Design review of an antibody Fv against an Alistipes DUF6984 protein

A tryptophan on a strand was the most distinctive residue of this site on the DUF6984 domain-containing protein from Alistipes, a surface mixing hydrophobic and acidic side chains. All structures and binding effects described here were computed, not measured.

Target sequence: MLDEYKKNIRKPNPEELRLIKFLVQKASLNMSEGWERSLTVSCLNDGGMGSMKLYMSLPPKEIISTIFVSECSFKDSDGIDVLASLYLDQDHEICEVDIWKADFSPLIRISSDISL

Starting Fv: VH: EVQLVESGGGLVQPGGSLRLSCAASGFFFSRNFMNWVRQAPGKGLEWVGEITIEILSHTTHYAESVKGRFTISRDDSKNSLYLQMNSLKTEDTAVYYCARLRDLGYSDAYHGSYGNPWGQGTTVTVSS VL: DIVMTQTPLSLSVTPGQPASISCKSSQSLLVGSGRTRLNWVLQKPGQSPQRLIYEVSNRDSGVPDRFSGSGSGTDFTLKISRVEAEDVGVYYCMQDTGNITFGQGTKLEIK

Here is the predicted structure of the unmutated complex.
Amino acid sequence: MLDEYKKNIRKPNPEELRLIKFLVQKASLNMSEGWERSLTVSCLNDGGMGSMKLYMSLPPKEIISTIFVSECSFKDSDGIDVLASLYLDQDHEICEVDIWKADFSPLIRISSDISL
Amino acid sequence: EVQLVESGGGLVQPGGSLRLSCAASGFFFSRNFMNWVRQAPGKGLEWVGEITIEILSHTTHYAESVKGRFTISRDDSKNSLYLQMNSLKTEDTAVYYCARLRDLGYSDAYHGSYGNPWGQGTTVTVSS
Amino acid sequence: DIVMTQTPLSLSVTPGQPASISCKSSQSLLVGSGRTRLNWVLQKPGQSPQRLIYEVSNRDSGVPDRFSGSGSGTDFTLKISRVEAEDVGVYYCMQDTGNITFGQGTKLEIK
């Protein structure tokens, strides 16, 4: 099994960061000041739908349990509905954004027009 | 203790109407797509339709055999799913189940489903 | 809609012997990234259906390891390595790439 977390840990791009910030705000999470500066991500092997692990500190910790805290939707550039969901880990830190695109095709872009 | 409980089944004449209800508990109903599946006596399972969630505008999809006659709706404030059946035919005679069938999460390691809960079913008989 | 065809439709098995059920789909069930949306569902006598296997080969929680799924594309197999009396019921393959469809069912009986 490839350890894709370790191979691809990077800063989120602007579209990813916008989505993560939206989901954090919708969940009404109490984040430390400047939390974005500590955030890194890695893409999950989901066929390019855009699901990603989130890391507030490195090296990555073992995830024992998760809890859903918010979701949003948008239409991709091809008009297909996309659902994004934010999760916290056992320590109440953000740990994953799960992306589901209704036809399972690769995500073209994260829309700036996100439904509340 | 995930539960789905159907109600509203009964005897109805061809051409008639009937409304089924499904009460859900023990999971976040409003986060989940919900489905109706039916089983005619001595026959296999047949998917009837699915309703999405509020953030996706509660869009619905139906099997061709019921399209135009059946309507799925939901009331998230009551954790309830509904099936309105119009223009009923004898071939609509079946046990009707509500079920959560659609896993939206991509990663099984982090977002285990609530399983695929099914109700106990409610019987609809369409007979002259 | 995607047509799911099961064979055999009925299967009588001596306890302790293996069983194998085939499911063929009218279209590939492979979606993006190589995930395949094929599930197996069991309805025991007098009970509501329950899922056994998702995404071809993954057992749901509590499902014994004598159940295994395999296949790709349009051709799938559910195997029971050693049938037990509690395994009786009707087995359905189910796809969820879009609108959901089931196979006709395979009734498993003990002989």
């Amino acid at each position: 099994m490839l350890d894709e977390y370790k191979k691809n840990i990077r800063k989120p791009n602007p579209e990813e960061l916008r989505l993560i910030k939206f989901l954090v705000q919708k969940a009404s999470l109490n984040m430390s000041e400047g939390w974005e500066r500590s955030l890194t991500v890695s893409c999950l092997n989901d066929g390019g739908m855009g699901s990603m692990k989130l890391y507030m500190s490195l090296p990555p910790k073992e995830i024992i349990s998760t809890i859903f805290v918010s979701e949003c939707s948008f239409k991709d550039s091809d008009g297909i509905d996309v659902l994004a969901s934010l999760y916290l880990d056992q320590d109440h830190e953000i740990c994953e954004v799960d992306i589901w695109k209704a036809d399972f095709s690769p995500l073209i872009r994260i829309s700036s027009d996100i439904s509340l | 203790e995930v539960q789905l409980v159907e109600s509203g089944g009964g005897l109805v004449q061809p051409g008639g109407s009937l409304r089924l209800s499904c009460a859900a508990s023990g999971f976040f109903f409003s986060r989940n797509f919900m489905n109706w599946v039916r089983q005619a006596p001595g026959k296999g399972l047949e998917w009837v339709g699915e309703i999405t969630i509020e953030i996706l505008s509660h869009t619905t999809h139906y099997a061709e055999s019921v399209k135009g006659r059946f309507t799925i709706s939901r009331d998230d404030s009551k954790n309830s799913l509904y099936l309105q059946m119009n223009s009923l035919k004898t071939e609509d005679t079946a046990v009707y189940y509500c079920a959560r069938l659609r896993d939206l999460g991509y990663s099984d390691a982090y977002h285990g489903s609530y399983g695929n809960p099914w109700g106990q079913g409610t019987t609809v008989t369409v007979s002259s | 809609d995607i047509v799911m065809t099961q064979t055999p439709l009925s299967l009588s098995v001596t306890p302790g012997q293996p069983a194998s059920i085939s499911c063929k789909s009218s279209q590939s069930l492979l979606v993006g990234s190589g995930r395949t949306r094929l599930n197996w569902v069991l309805q025991k006598p007098g009970q509501s259906p329950q899922r056994l296997i998702y995404e071809v080969s993954n057992r749901d929680s509590g499902v014994p390891d004598r159940f295994s799924g395999s296949g790709s594309g349009t051709d799938f197999t559910l195997k029971i390595s050693r049938v037990e009396a509690e395994d009786v019921g009707v087995y359905y393959c189910m796809q969820d790439t879009g609108n959901i469809t089931f196979g006709q069912g395979t009734k498993l009986e003990i002989k």

HC and LC denote the binder's heavy and light chains, each numbered sequentially.

1. LC p.Ser33Ile + p.Arg35Phe changed CDR-L1, where the serine touched target Gly47 and the arginine had no lasting contact. The predicted call was enhanced binding, and this variant became the current lead. LC Ile33 reached target Gly47 and Pro106, while LC Phe35 lay against target Asp46, Gly47, Met49 and Phe104. HC Tyr106 also shifted toward target Met49 and Phe104. Covering these largely nonpolar loop surfaces probably helped, though neither substitution was tested alone.

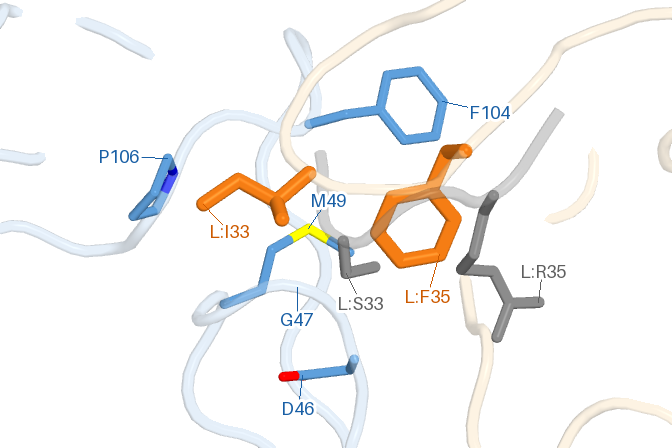
LC p.Ser33Ile + p.Arg35Phe, with old side chains gray, new ones orange, and target Asp46, Gly47, Met49, Phe104 and Pro106 blue. Throughout, dashed lines are the polar contacts of just the one model drawn; the text follows the consensus of the predictions, so the two can differ.

2. HC p.Arg31Leu replaced a CDR-H1 arginine that rested on target Phe68 and formed a salt bridge with target Glu71. In silico, it lowered affinity sharply and was dropped. No reliable binding geometry emerged. Leucine could offer a nonpolar surface but no charge, so the lost salt bridge was a likely cause.

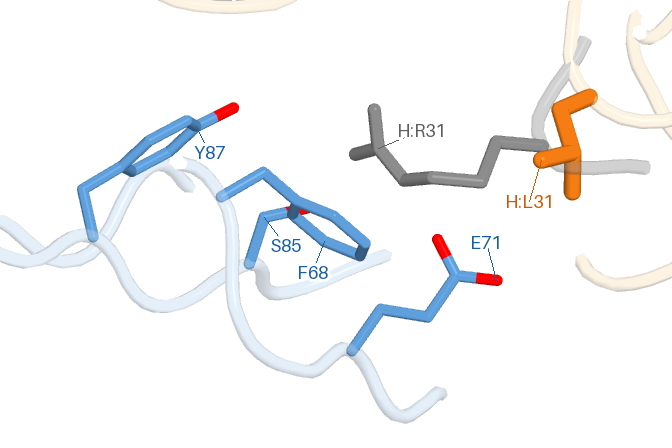
HC p.Arg31Leu with target Phe68, Glu71, Ser85 and Tyr87.

3. HC p.Leu104Gly + LC p.Ile33Tyr altered a CDR-H3 leucine lying on target Trp100 and the isoleucine beside target Gly47 and Pro106. With the current lead as the baseline, predicted affinity fell steeply. The complex could not be modelled with confidence. Glycine may have uncovered the tryptophan and loosened the loop, or tyrosine may have been too bulky.

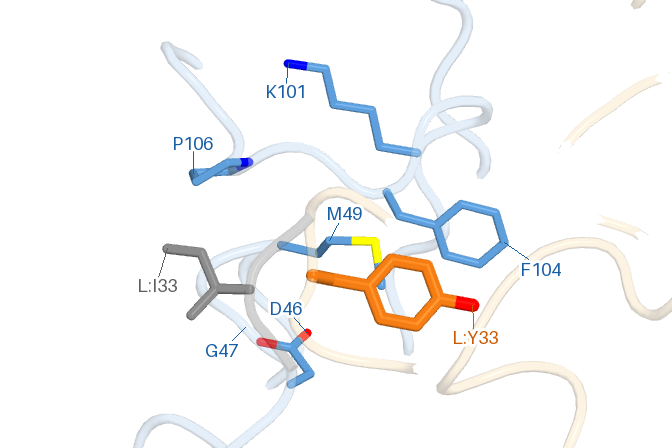
LC p.Ile33Tyr, overlaid on the earlier design's pose, with target Gly47, Met49, Phe104 and Pro106.

4. HC p.Tyr106His exchanged a CDR-H3 ring that touched target Met49, Trp100 and Phe104, at a position whose backbone hydrogen-bonded to target Asp98. The predicted call was essentially unchanged binding, so tyrosine stayed. Histidine kept the backbone bond, touched target Asp46 and Met49, and hydrogen-bonded to target Ser51 and the backbone of target Ile99. The polar gains plausibly offset the lost aromatic packing.

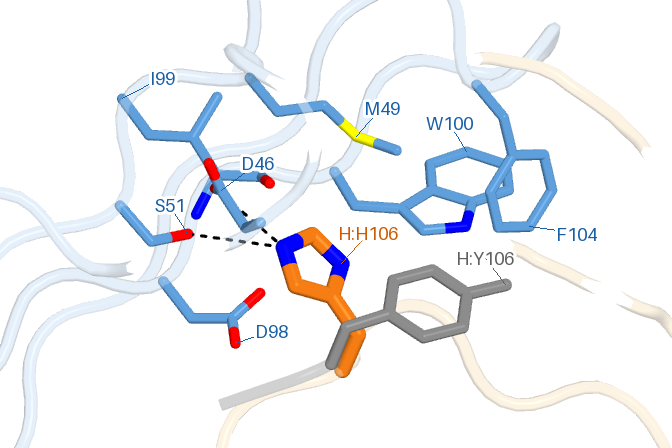
HC p.Tyr106His with target Asp46, Met49, Ser51, Asp98, Ile99, Trp100 and Phe104.

5. LC p.Arg37Tyr replaced a CDR-L1 arginine that leaned against target Phe104. In silico, affinity dropped far below that of the current lead. There was no dependable pose to inspect, but a rigid ring may not have fitted where the flexible arginine did.

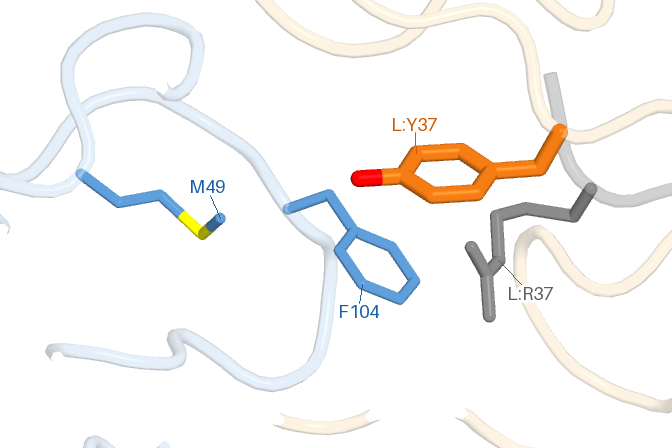
LC p.Arg37Tyr with target Met49 and Phe104.

6. LC p.Arg37Val put a short, branched residue in place of the same arginine beside target Phe104. Against the current lead, it lowered predicted affinity, and arginine was retained. Valine still touched target Phe104, but LC Phe35 no longer did, suggesting that arginine helped organize the packing around that ring.

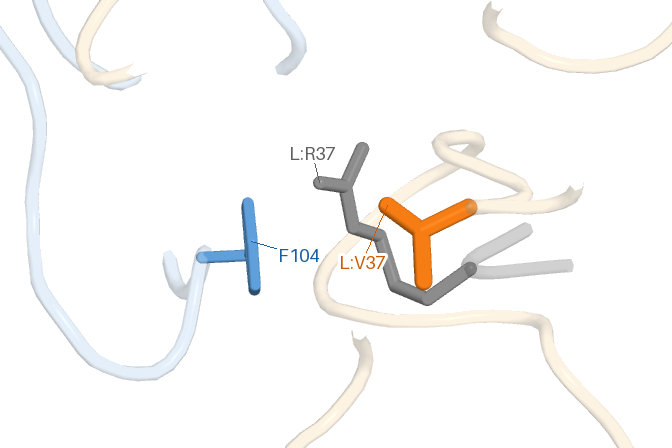
LC p.Arg37Val with target Phe104.

7. HC p.Ile55Tyr enlarged a CDR-H2 residue that sat against target Glu71, Cys72, Ser73, Leu83 and Leu116, its backbone hydrogen-bonded to that serine. The predicted call was greatly reduced binding. The variant's placement was uncertain, and the likeliest reading was that this niche could not hold an aromatic ring.

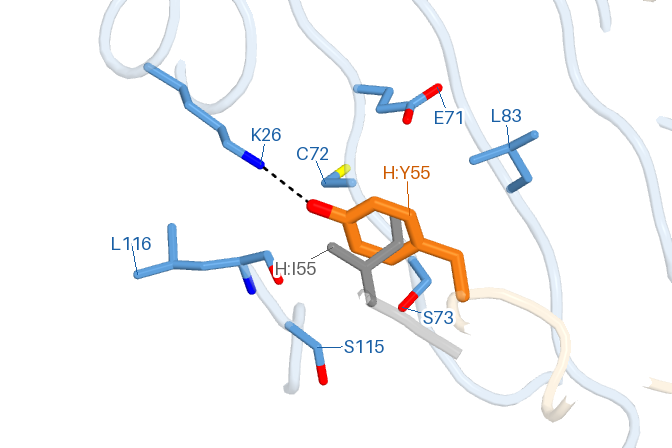
HC p.Ile55Tyr with target Glu71, Cys72, Ser73, Leu83 and Leu116.

8. HC p.Ala109Ile changed a CDR-H3 alanine that touched target Thr66, Tyr87 and Glu96 and hydrogen-bonded through its backbone to that glutamate. In silico, it raised affinity, and the variant became the current lead. Yet isoleucine made no persistent target contact, and HC Ser107 lost its hydrogen bond to target Glu96. HC Tyr106 moved from target Met49 and Phe104 to target Leu44 and Asp46. These contacts did not explain the gain.

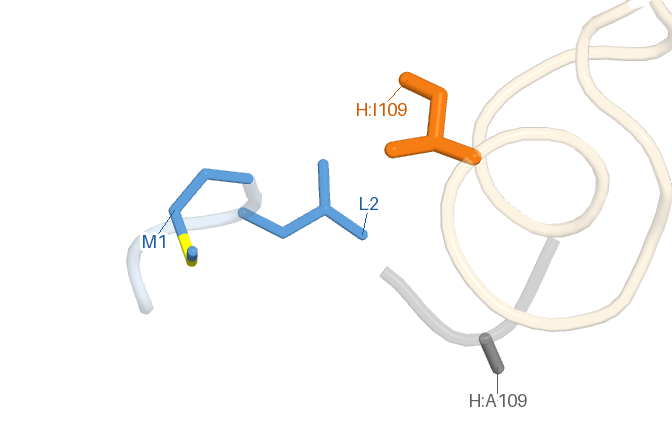
HC p.Ala109Ile, with the old binder overlaid on the new pose and target Met1 and Leu2 drawn.

9. HC p.Phe33Val removed a CDR-H1 ring that packed against target Trp100. Relative to the current lead, predicted affinity declined, so phenylalanine stayed. Valine found no steady partner, HC Ile53 and Leu56 lost touch with target Leu83, and HC Ile55 lost its backbone bond to target Ser73. The ring probably both covered the tryptophan and helped position CDR-H2.

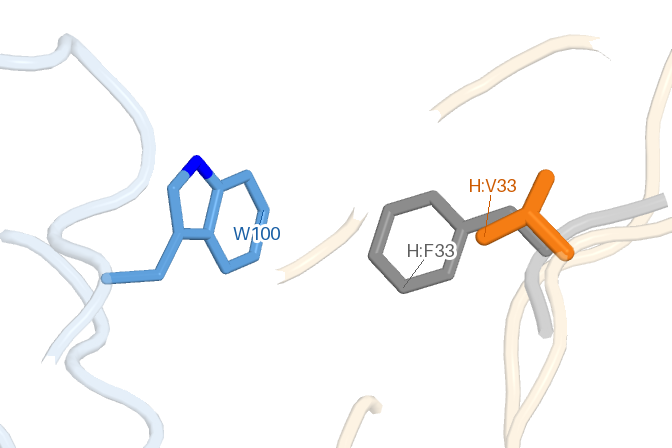
HC p.Phe33Val with target Trp100.

10. HC p.Ile55Leu moved the branch point of a side chain then touching target Glu71, Cys72, Ser73 and Leu83. The predicted call was stronger binding, and the substitution joined the current lead. Leucine kept the backbone bond to target Ser73 but traded packing on that serine for target Leu116, retaining the other contacts. Given the tyrosine result, aliphatic shape seemed to matter more than added bulk.

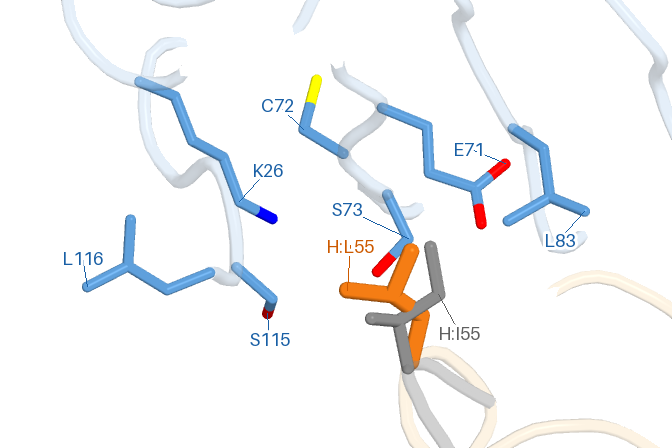
HC p.Ile55Leu with target Glu71, Cys72, Ser73, Leu83 and Leu116.

11. HC p.Arg31Gly removed a side chain that now hydrogen-bonded to target Ser85 and Tyr87 while still engaging target Phe68 and Glu71. In silico, affinity fell heavily, and the variant was set aside. Glycine only grazed target Glu71, and a new contact between HC Ile109 and target Phe104 did not compensate. As with leucine, arginine's charge and reach were probably missed.

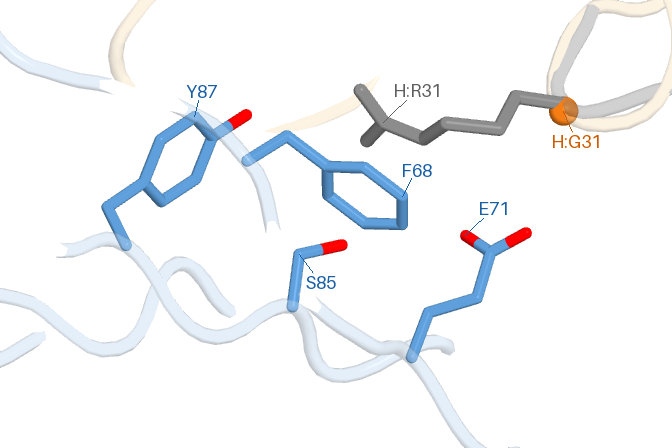
HC p.Arg31Gly with target Phe68, Glu71, Ser85 and Tyr87.

12. HC p.Leu56Arg + LC p.Ile33Val replaced a CDR-H2 leucine touching target Asp81 and Leu83 and shortened the isoleucine at target Gly47 and Pro106. Compared with the current lead, predicted affinity was much lower, with no trustworthy pose. Arginine may have disrupted nonpolar packing despite the nearby aspartate, but valine's share of the loss was unknown.

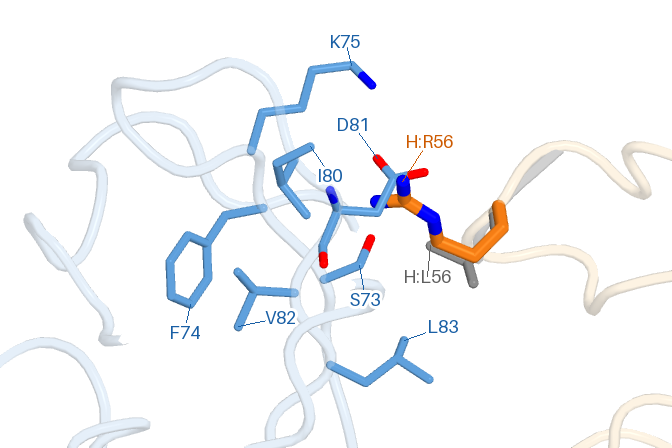
HC p.Leu56Arg, overlaid on the earlier design's pose, with target Ser73, Lys75, Asp81 and Leu83.

13. HC p.Ser107Gln + LC p.Gly32Leu enlarged a CDR-H3 serine that brushed target Glu96 and Asp98 and a CDR-L1 glycine that skimmed target Asp103, Phe104 and Ser105. The predicted call was reduced binding, and neither was kept. Glutamine hydrogen-bonded to target Thr66, and leucine touched target Ser105. HC Tyr110 and LC Ile33 gained hydrogen bonds to the target backbone, while LC Phe35 lost target Gly47. The contacts gave no clear reason, although loop strain was possible.

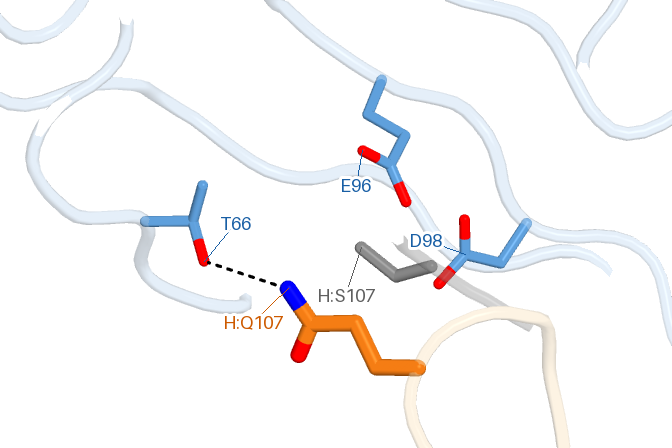
HC p.Ser107Gln with target Thr66, Glu96 and Asp98.

14. HC p.Ile53His + LC p.Gly32Met changed a CDR-H2 isoleucine resting on target Leu83 and the same glycine near target Phe104. In silico, the pair lowered affinity severely and was not adopted. No convincing complex was obtained. Polar histidine may have suited the leucine poorly, or methionine may have crowded the target loop.

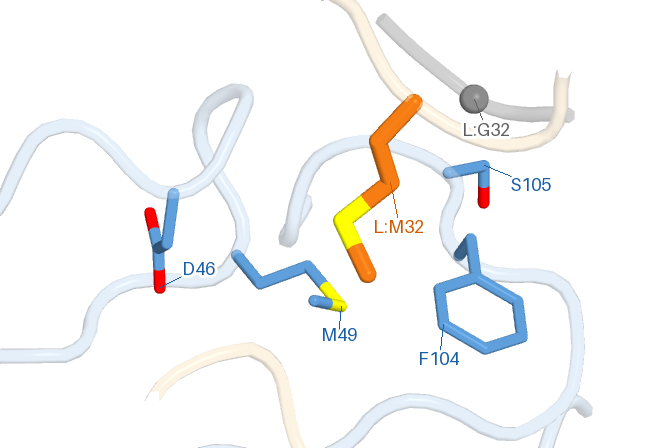
LC p.Gly32Met, overlaid on the earlier design's pose, with target Asp46, Met49, Phe104 and Ser105.

The best design was variant 10, carrying HC p.Ile55Leu + p.Ala109Ile and LC p.Ser33Ile + p.Arg35Phe. Its predicted binding was far better than that of the starting Fv, and its interface was modelled with confidence.

Final Fv: VH: EVQLVESGGGLVQPGGSLRLSCAASGFFFSRNFMNWVRQAPGKGLEWVGEITIELLSHTTHYAESVKGRFTISRDDSKNSLYLQMNSLKTEDTAVYYCARLRDLGYSDIYHGSYGNPWGQGTTVTVSS VL: DIVMTQTPLSLSVTPGQPASISCKSSQSLLVGIGFTRLNWVLQKPGQSPQRLIYEVSNRDSGVPDRFSGSGSGTDFTLKISRVEAEDVGVYYCMQDTGNITFGQGTKLEIK

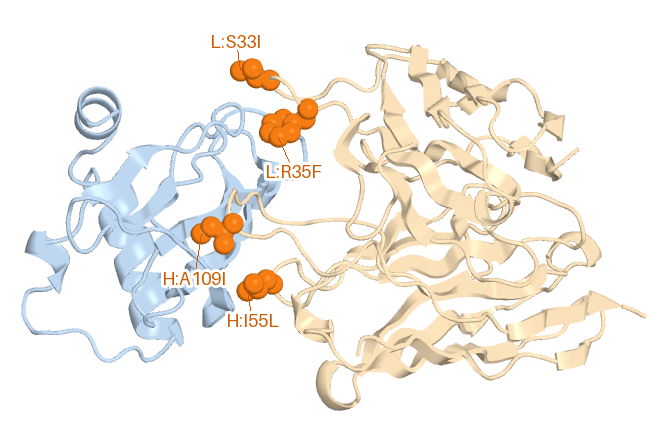
The final complex, with the target pale blue, the binder pale orange, and side chains differing from the start as orange spheres.

On the target's strands, the predictions favored arginine at HC 31, pairing with target Glu71 and reaching target Phe68, Ser85 and Tyr87. They also favored hydrophobic cover for target Trp100 from HC Phe33 and Leu104, and aliphatic residues at HC 53, 55 and 56 around target Leu83, with leucine preferred at HC 55. The evidence at HC 53, 56 and 104 came only from paired substitutions. HC 106 accepted tyrosine or histidine, and isoleucine outranked alanine at HC 109 for unclear reasons.

On the target's loops, the predictions favored LC Ile33 and Phe35 together over target Gly47, Met49, Phe104 and Pro106, with LC Val31 and Arg37 also against target Phe104. They argued against giving up either HC Arg31 or LC Arg37, shrinking HC Phe33, or placing tyrosine at HC 55. More tentatively, they disfavored polar residues beside target Leu83 and bulky replacements for LC Gly32.